Shaping a nanobody against a phage tail assembly protein

A lone tyrosine sits among the methionines and glutamates of this site on a phage tail assembly protein from Prevotellaceae. Its neighbors offer a binder both greasy patches and negative charge. Every structure and outcome here is a computed prediction, with nothing measured by experiment.

The target sequence: MPEKNGVINILVNGKAYPCRSSMGAMLRFKKLTGKEVTEAGENLSEMCTYLFCCVASACKVDGIEFDMDLMSFADNISPEDMMQWSEAISEEPGEDPENDAEADAEKKS

The starting nanobody, numbered sequentially along its chain: QVQLQESGGGLVQPGGSLRLSCAASGFTFSKTFLYWVRQAPEKGLEWVSTILDDGEPIYYKDSVKGRFTVSRDNAKNTLYLQMNSLKPEDAAQYYCATLGIRDYWLRVYRGQGTQVTVSS

Structure prediction before any mutation:
């Protein structure tokens, strides 16, 4: 349940930016990494890259100026920031009857 | 399905030590970064430490740096948190967690937690 609005706002250099999944984010990700989002690993760099793409796409749609390239974006966030933002979008764990039941969209991983 | 199970919590005196473990299954542990978060009553969720898939880099919240050590054993799919010189402010429910991209969005996977109580 991402979640209430399917959108989060993230703070970068004191300014709030929208962040949401979109076809635009997915295409940006493929342009930057050569991978489809479904091929992305669970490593921090690819997650940071997808987060950047989600912000860039959301800003474009919303008419918000977002002039950062990937490295500038990465330079201005920390792993702690990424964890806190991701935790804010999670509908888990306070509601899960078992450990992460909705995480079962993918059988193999 | 992703499963994470924390253990090793308990009651200790200030200055004591505990070692937490997190058993993981249902994902490729060796390709995943993992982190510890904690939650005390009346406080929000607080990030503690992160370790990347090959064991480095390691990041710590400033207040635990030098006292806590995170490590992982990729052959056993287990994450560890060694906590030394514990203080009353470290008392919390501790969770191990990982983050992935699922259904074209970010997903947090977290266990049920293990309670750390510091007598004060």
């Amino acid at each position: 349940m991402p979640e209430k609005n399917g959108v989060i706002n993230i703070l970068v250099n004191g300014k709030a930016y929208p962040c949401r999944s979109s076809m635009g984010a997915m295409l940006r990700f493929k342009k930057l990494t050569g991978k489809e989002v479904t091929e992305a690993g669970e490593n921090l760099s690819e997650m940071c890259t997808y987060l950047f793409c989600c912000v860039a796409s959301a800003c474009k749609v919303d008419g918000i100026e977002f002039d950062m390239d990937l490295m500038s974006f990465a330079d201005n966030i920390s792993p702690e920031d990424m964890m806190q933002w991701s935790e804010a979008i999670s509908e888990e764990p306070g509601e899960d009857p078992e450990n992460d039941a909705e995480a079962d969209a993918e059988k193999k991983s | 399905q992703v499963q994470l199970q924390e253990s090793g919590g308990g009651l200790v005196q200030p200055g004591g030590s505990l070692r937490l473990s997190c058993a993981a299954s249902g994902f490729t542990f060796s390709k995943t970064f993992l982190y510890w978060v904690r939650q005390a009553p009346e406080k929000g969720l607080e990030w503690v430490s992160t370790i990347l898939d090959d064991g480095e880099p390691i990041y710590y919240k400033d207040s635990v740096k030098g006292r806590f050590t995170v490590s992982r054993d990729n052959a056993k799919n287990t994450l560890y948190l060694q906590m030394n010189s514990l203080k009353p402010e470290d008392a919390a429910q501790y969770y191990c967690a990982t983050l992935g991209i699922r259904d074209y969005w970010l997903r947090v996977y977290r266990g049920q937690g293990t309670q750390v109580t510091v007598s004060s």

The nanobody's longest binding loop, CDR3, reaches that tyrosine, target Tyr50. Its CDR1 and CDR2 loops lie against helices around target Leu44 and Met83.

Binder Asp103, in CDR3, has no steady contact with the target. Does p.Asp103Gly bind less well than the starting design? Yes, less well, the prediction says. No reliable pose emerges. Contacts do not explain the loss, though glycine may loosen the loop.

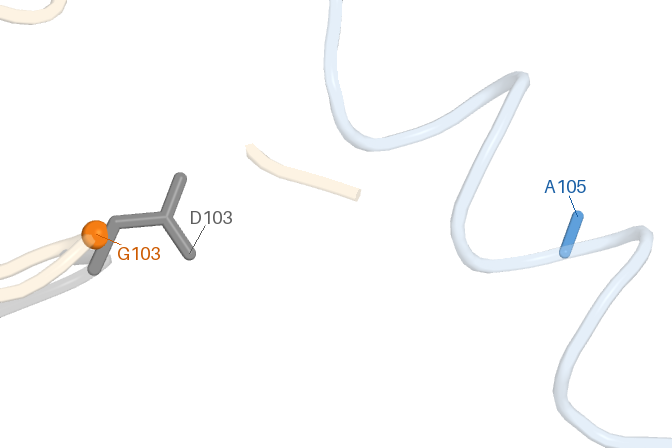
The p.Asp103Gly site with target Ala105; close-ups show old side chains in gray, new ones in orange and target residues in blue. Here and below, any dashes link polar atoms that lie close in one sampled model; the text counts only contacts that most of the models share.

Binder Tyr109, at the end of CDR3, also lacks a steady partner. Is the nanobody improved by p.Tyr109His? It appears not; predicted binding hardly changes. Histidine finds no partner either, which may explain the indifference, although the pose shifts and binder Tyr104 loses a backbone hydrogen bond to target Ser21.

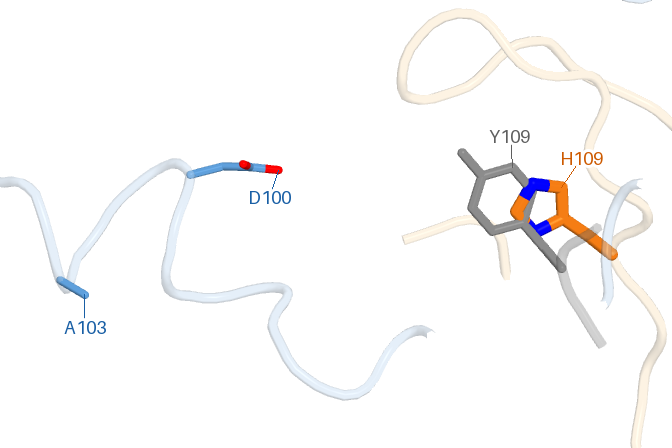
The p.Tyr109His site with target Asp100 and Ala103.

Tyr104 in CDR3 rests against target Met26, Val37 and Thr38 and makes backbone hydrogen bonds to Ser21 and Tyr50. Does p.Tyr104Gly bind less or more avidly than the start? Less avidly, as modelled, and without a dependable pose. This version of the loop probably needs the ring's packing or a stiffer backbone.

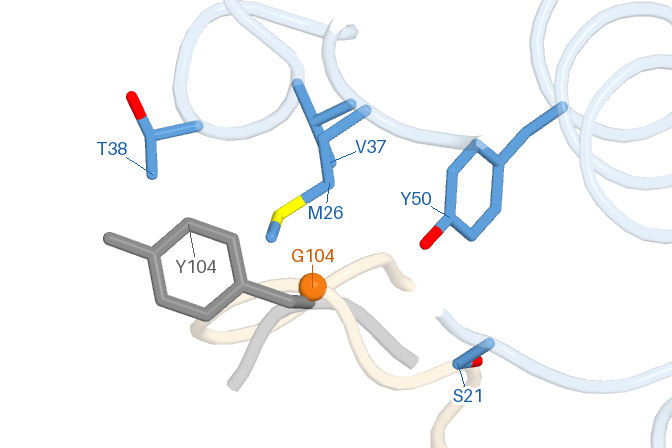
The p.Tyr104Gly site with target Ser21, Met26, Val37, Thr38 and Tyr50.

Phe33 in CDR1 touches target Glu42, Asn43, Leu44, Met47 and Met83; Leu52 in CDR2 meets target Leu44; and Trp105 in CDR3 covers a target patch including Arg20, Ser21 and Ile89. Does p.Phe33Leu + p.Leu52Ser + p.Trp105Ile bind less well? No, it is predicted to bind about as well. All three smaller side chains touch less, but the shifted pose may compensate: binder Leu33 makes a backbone hydrogen bond with target Glu42, binder Lys61 pairs with target Glu80, and binder Leu106 reaches target Tyr50. The starting design stays.

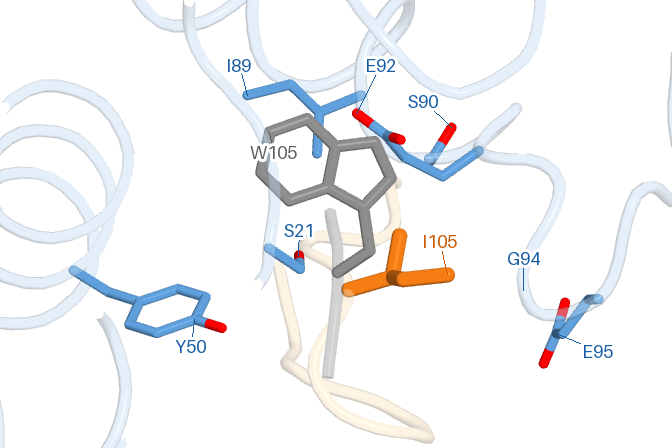
The p.Trp105Ile site with target residues including Ser21, Ile89 and Ser90.

Gly100 in CDR3 only grazes target Glu42 and Met47. Is the binder improved by p.Gly100Arg? It appears so, by prediction. Arginine forms a salt bridge with target Glu42, and the pose shifts, pairing binder Lys61 with target Glu80. Matching these negative charges is the likely benefit. This becomes the best design so far, and Arg100 is carried forward.

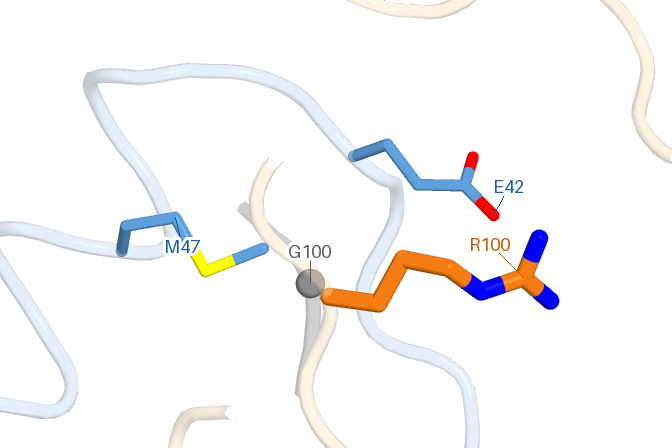
The p.Gly100Arg site with target Glu42 and Met47.

Thr32 in CDR1 leans on the same target Glu42. Does p.Thr32Ser bind less or more avidly than the best design so far? About equally, in the model. Serine merely brushes the glutamate, suggesting that threonine's methyl group contributes little. Threonine stays.

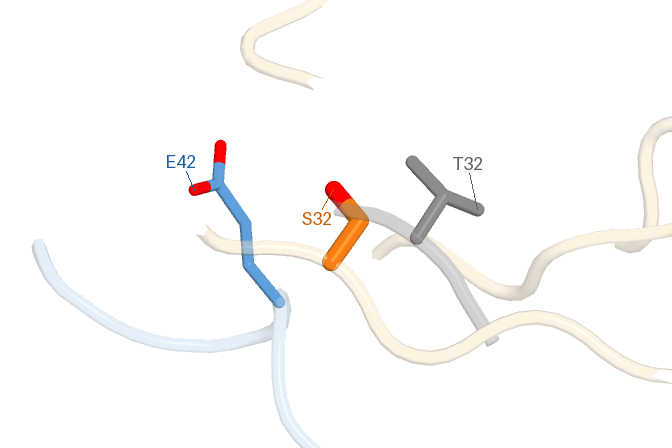
The p.Thr32Ser site with target Glu42.

Binder Tyr104 now touches target Met26 and Thr38, with a backbone hydrogen bond to Tyr50. Does p.Tyr104Phe weaken binding? No, computed binding is much the same. Phenylalanine preserves all these contacts, so the hydroxyl looks dispensable, but the substitution is not kept.

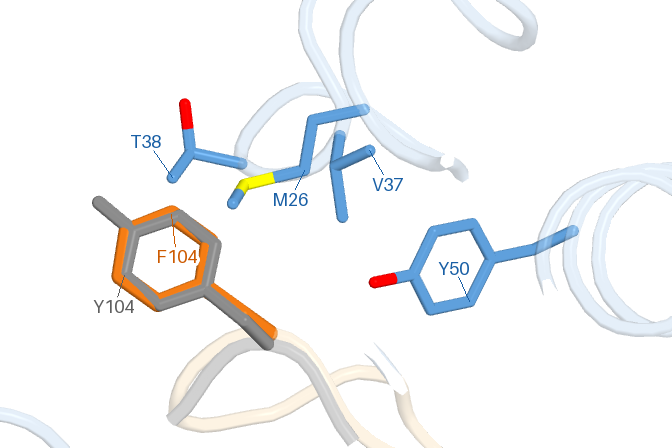
The p.Tyr104Phe site with target Met26, Val37, Thr38 and Tyr50.

Tyr35 in CDR1 touches target Met83 and hydrogen bonds to Glu87, Tyr59 in CDR2 meets target Pro79, and Leu99 in CDR3 lies against target Met47 and Ser86. Does p.Tyr35Asn + p.Tyr59Leu + p.Leu99His improve the binder? It appears not; predicted binding worsens, and the pose is uncertain. Polar side chains may suit the methionines poorly, but no single substitution can be blamed.

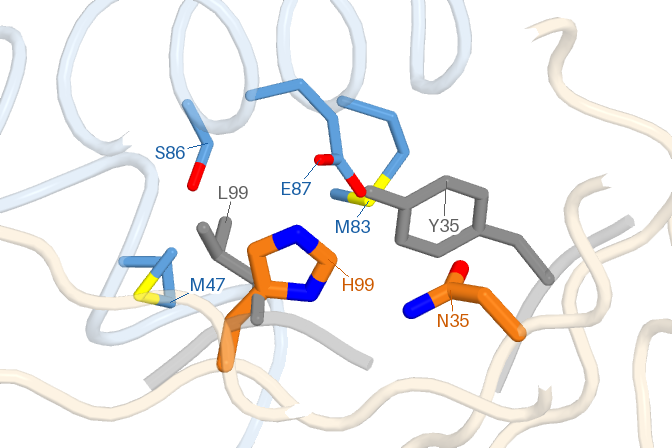
The p.Leu99His and p.Tyr35Asn sites with target Met47, Met83, Ser86 and Glu87.

Binder Phe33 and Leu52 both press on the patch around target Leu44, while binder Tyr109 has no regular partner. Does p.Phe33Asn + p.Leu52Asp + p.Tyr109Met bind less or more avidly? Less avidly, the model suggests, with no convincing pose. Leucine and serine are tolerated at 33 and 52 in the earlier combination, so the trouble may be losing both greasy groups or adding an acid near an acidic surface.

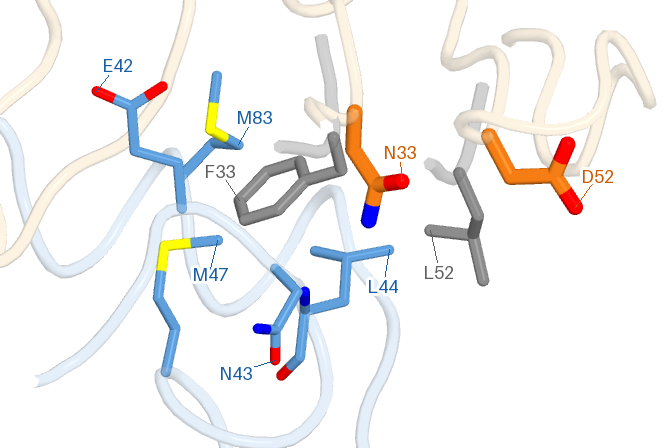
The p.Phe33Asn and p.Leu52Asp sites with target Glu42, Asn43, Leu44, Met47 and Met83.

Val108 in CDR3 touches target Ser86, Glu87 and Ser90, with a backbone hydrogen bond to the last. Does p.Val108Phe bind less well? No, it is predicted to bind far better. The ring settles on target Met83, binder Tyr35 trades its hydrogen bond with target Glu87 for one with the Pro79 backbone, and binder Leu99 reaches target Met82. Aromatic rings pack well against methionine, which probably outweighs losing the binder's Lys61 salt bridge. Phe108 joins Arg100 in the best design so far.

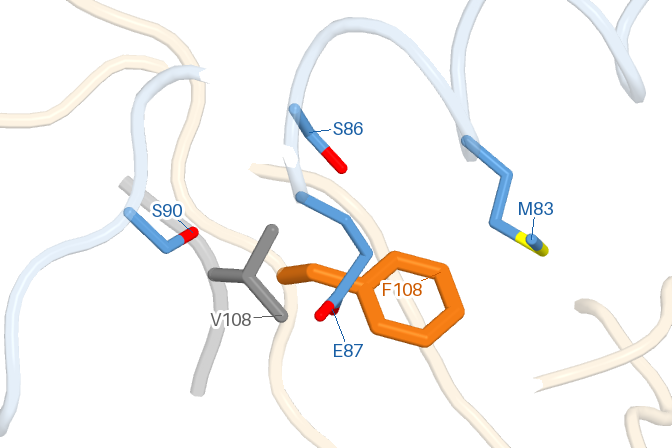
The p.Val108Phe site with target Met83, Ser86, Glu87 and Ser90.

Thr50 in CDR2 now sits against target Pro79. Is the binder improved by p.Thr50Leu? It appears not; predicted binding falls sharply. No trustworthy pose is found, and leucine may simply be a poor fit for the space.

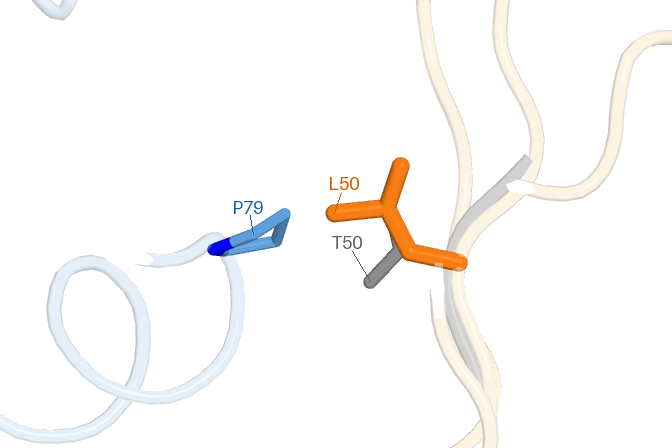
The p.Thr50Leu variant laid onto the earlier design's pose, with target Pro79.

Binder Asp103 now lies near another negative charge, target Asp96. In this setting, does p.Asp103Gly bind less or more avidly? Less avidly, as computed. Glycine skims target Val37 and Thr38, and the shifted binder regains its Lys61 salt bridge while its Tyr35 and Thr50 leave target Pro79. Relieving the repulsion apparently does not, by itself, pay for a looser loop or the lost contacts.

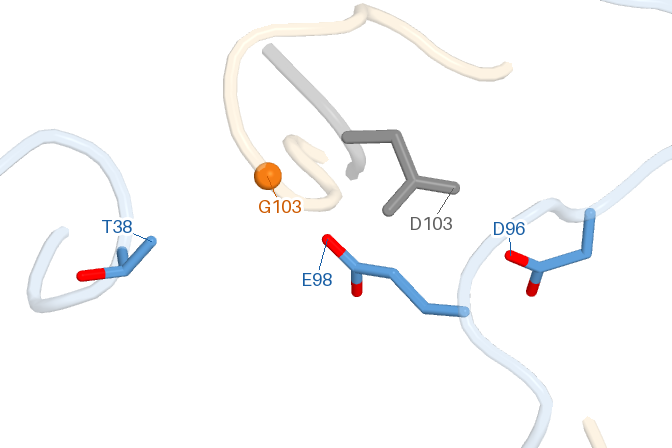
The p.Asp103Gly site with target Thr38, Asp96 and Glu98.

Does p.Thr50Met, replacing the binder threonine beside target Pro79, bind less well? Yes, far less well in the prediction. Methionine reaches target Leu44 instead and the pose moves, parting binder Tyr35 from target Pro79 and binder Val37 from target Met83. The longer side chain seems to disturb its neighbors' packing.

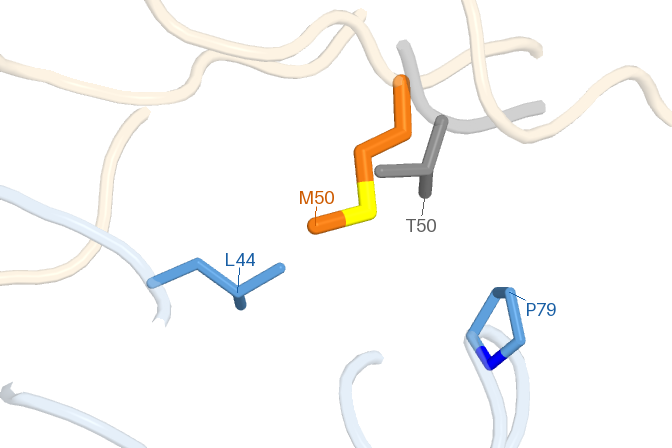
The p.Thr50Met site with target Leu44 and Pro79.

Binder Trp105 spreads over target Gly6, Arg20, Ser21 and Ile89. Is p.Trp105Met an improvement? It appears not; modelled binding worsens. Of those contacts, methionine keeps only Ile89. The shifted pose adds a salt bridge from binder Arg107 to target Glu95, presumably too little to replace the broad ring here.

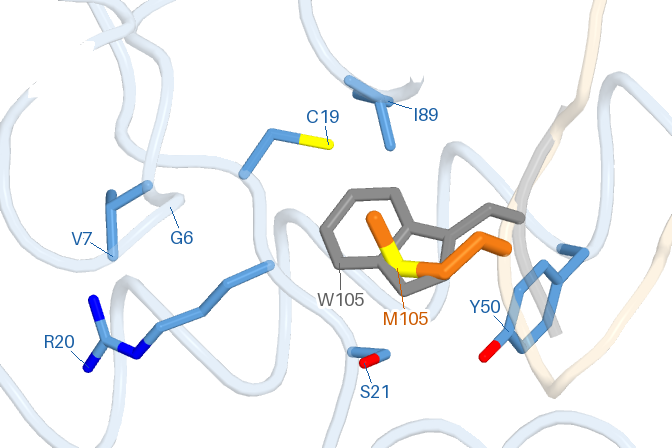
The p.Trp105Met site with target residues including Gly6, Arg20, Ser21 and Ile89.

In the best design so far, binder Tyr104 touches target Met26, Val37 and Thr38, with a backbone hydrogen bond to Tyr50. Does p.Tyr104Gly bind less well in this setting? No, about as well, in the model. The pose shifts, and glycine makes backbone hydrogen bonds to both target Ser21 and Tyr50. With binder Arg100 and Phe108 in place, the ring may matter less than in the starting design. Tyrosine stays.

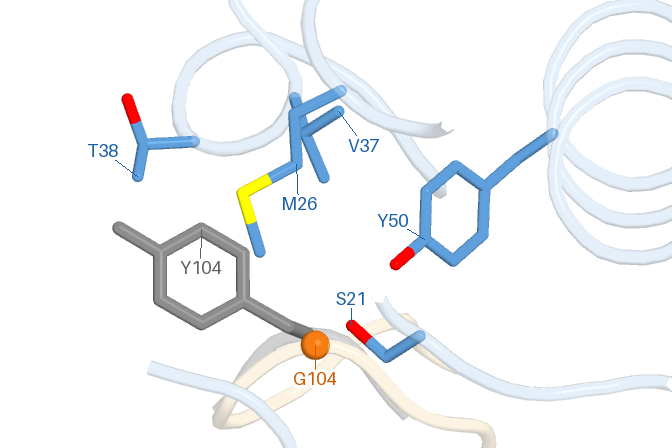
The p.Tyr104Gly site with target Ser21, Met26, Val37, Thr38 and Tyr50.

In CDR3, Arg102 forms a salt bridge with target Asp96, binder Asp103 sits near that same acid, and binder Trp105 still covers target Gly6, Arg20, Ser21 and Ile89. Does p.Arg102Ile + p.Asp103Gly + p.Trp105Ile bind less or more avidly? More avidly, by prediction. Binder Ile102 meets target Glu98, Gly103 brushes target Met26 and Val37, and Ile105 lies along target Glu91. The pose shifts, giving binder Phe33 a backbone hydrogen bond with target Glu42 and restoring the Lys61 bridge, while binder Trp47 replaces Tyr35 and Thr50 at target Pro79.

Since p.Asp103Gly alone is unfavorable, the gain probably depends on its companions, perhaps through a reseating of the loop. All three substitutions enter the best design so far.

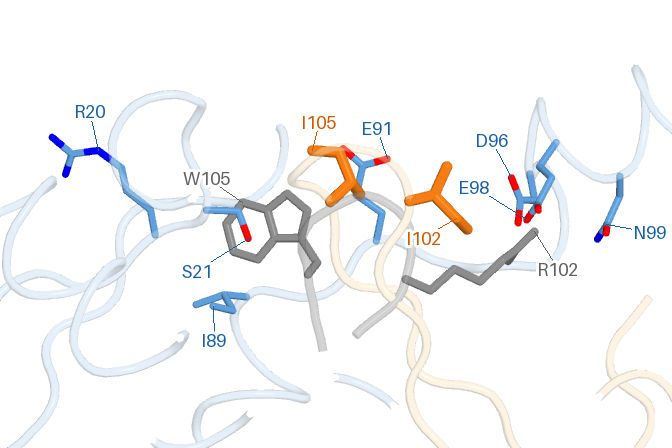
The p.Trp105Ile and p.Arg102Ile sites with target residues including Glu91, Asp96 and Glu98.

Binder Thr50 now rests on target Leu44. Is the binder improved by p.Thr50Ser? It appears not; predicted binding is much worse. Serine meets target Pro79, as do binder Phe33 and Tyr35, but Phe33 loses its packing against target Glu42 and Met47, and the Lys61 bridge breaks. With larger and smaller replacements all faring badly, threonine's compact, branched shape may be what seats this region.

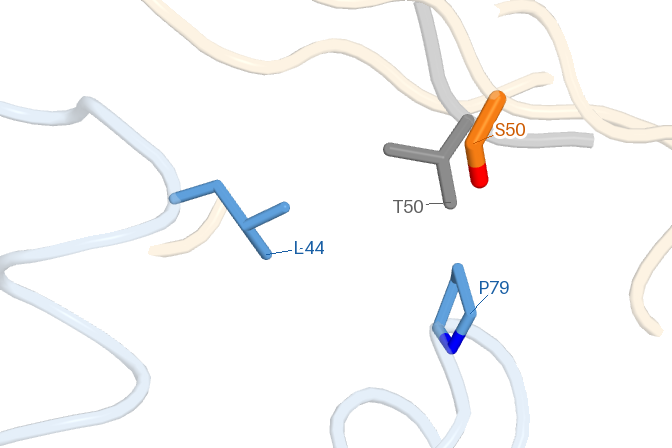
The p.Thr50Ser site with target Leu44 and Pro79.

Binder Thr32 grazes target Glu42, Leu99 touches target Met47 and Ser86, and Arg107 in CDR3 lies on target Pro93 while forming salt bridges with Glu91 and Asp96. Does p.Thr32Tyr + p.Leu99Tyr + p.Arg107His bind less or more avidly? Far less avidly, as modelled, with no reliable pose. Crowding by the rings and loss of positive charge are both plausible, and cannot be separated.

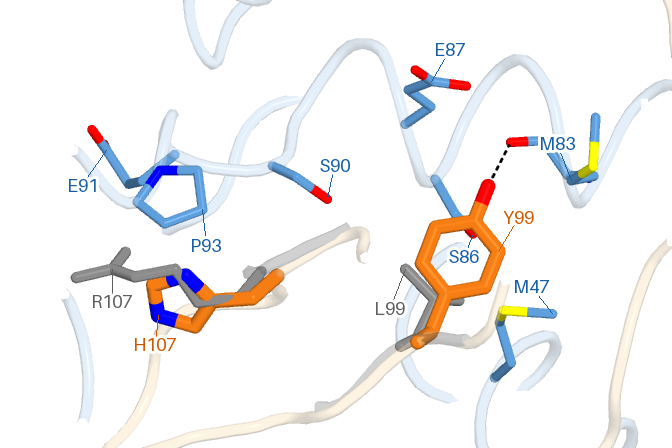
The p.Leu99Tyr and p.Arg107His sites with target residues including Met47, Ser86, Glu91 and Pro93.

Ile101 in CDR3 nestles against target Val37, Met47 and Tyr50, with binder Thr32 and Arg107 placed as before. Does p.Thr32Arg + p.Ile101Val + p.Arg107Leu bind less well? Yes, predicted binding drops steeply. Arg32 gains a salt bridge to target Glu42, but Val101 no longer reaches target Tyr50, and Leu107 touches target Glu91 and Pro93 without any charge pairing. Both designs lacking Arg107 fare badly, which points to its charge without isolating it.

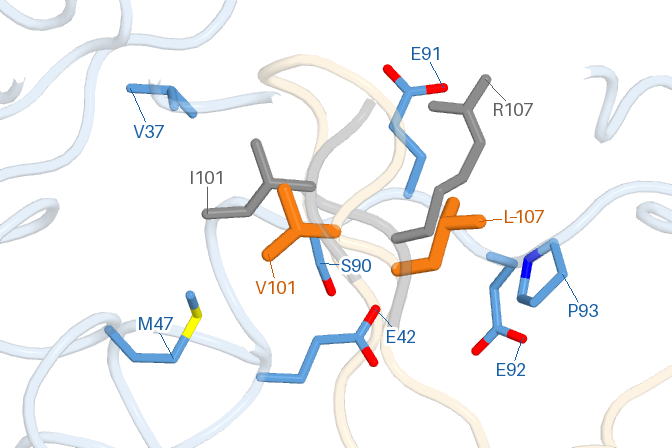
The p.Arg107Leu and p.Ile101Val sites with target residues including Val37, Met47, Glu91 and Pro93.

The best design overall is p.Gly100Arg + p.Arg102Ile + p.Asp103Gly + p.Trp105Ile + p.Val108Phe. It is predicted to bind far better than the start, with moderate confidence in its interface.

Its sequence: QVQLQESGGGLVQPGGSLRLSCAASGFTFSKTFLYWVRQAPEKGLEWVSTILDDGEPIYYKDSVKGRFTVSRDNAKNTLYLQMNSLKPEDAAQYYCATLRIIGYILRFYRGQGTQVTVSS

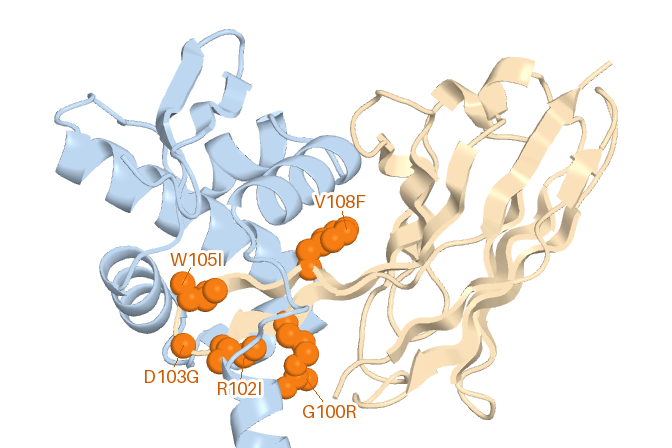
The final complex, with the target in pale blue, the binder in pale orange and substituted side chains as orange spheres.

The predictions favor a hydrophobic center laid over the target's methionines. An aromatic ring at binder position 108, against target Met83, gives the largest single gain. Binder Phe33, Leu99, Ile101 and Leu106 surround target Met47, while binder Tyr35 and Trp47 help cover target Met83. Binder position 50 favors threonine strongly over leucine, methionine or serine. Position 104 supplies backbone hydrogen bonds, and the value of its ring depends on the rest of the design.

Around that center, the predictions favor well-placed positive charge: binder Arg107 toward target Glu91 and Asp96, and binder Lys61 toward target Glu80. Binder Arg100 helps when introduced, although its bridge to target Glu42 is not among the final contacts. The predictions disfavor combinations that make the center more polar or remove Arg107, and also glycine at 103 or methionine at 105 as lone substitutions. That stretch of CDR3 is best judged as a whole.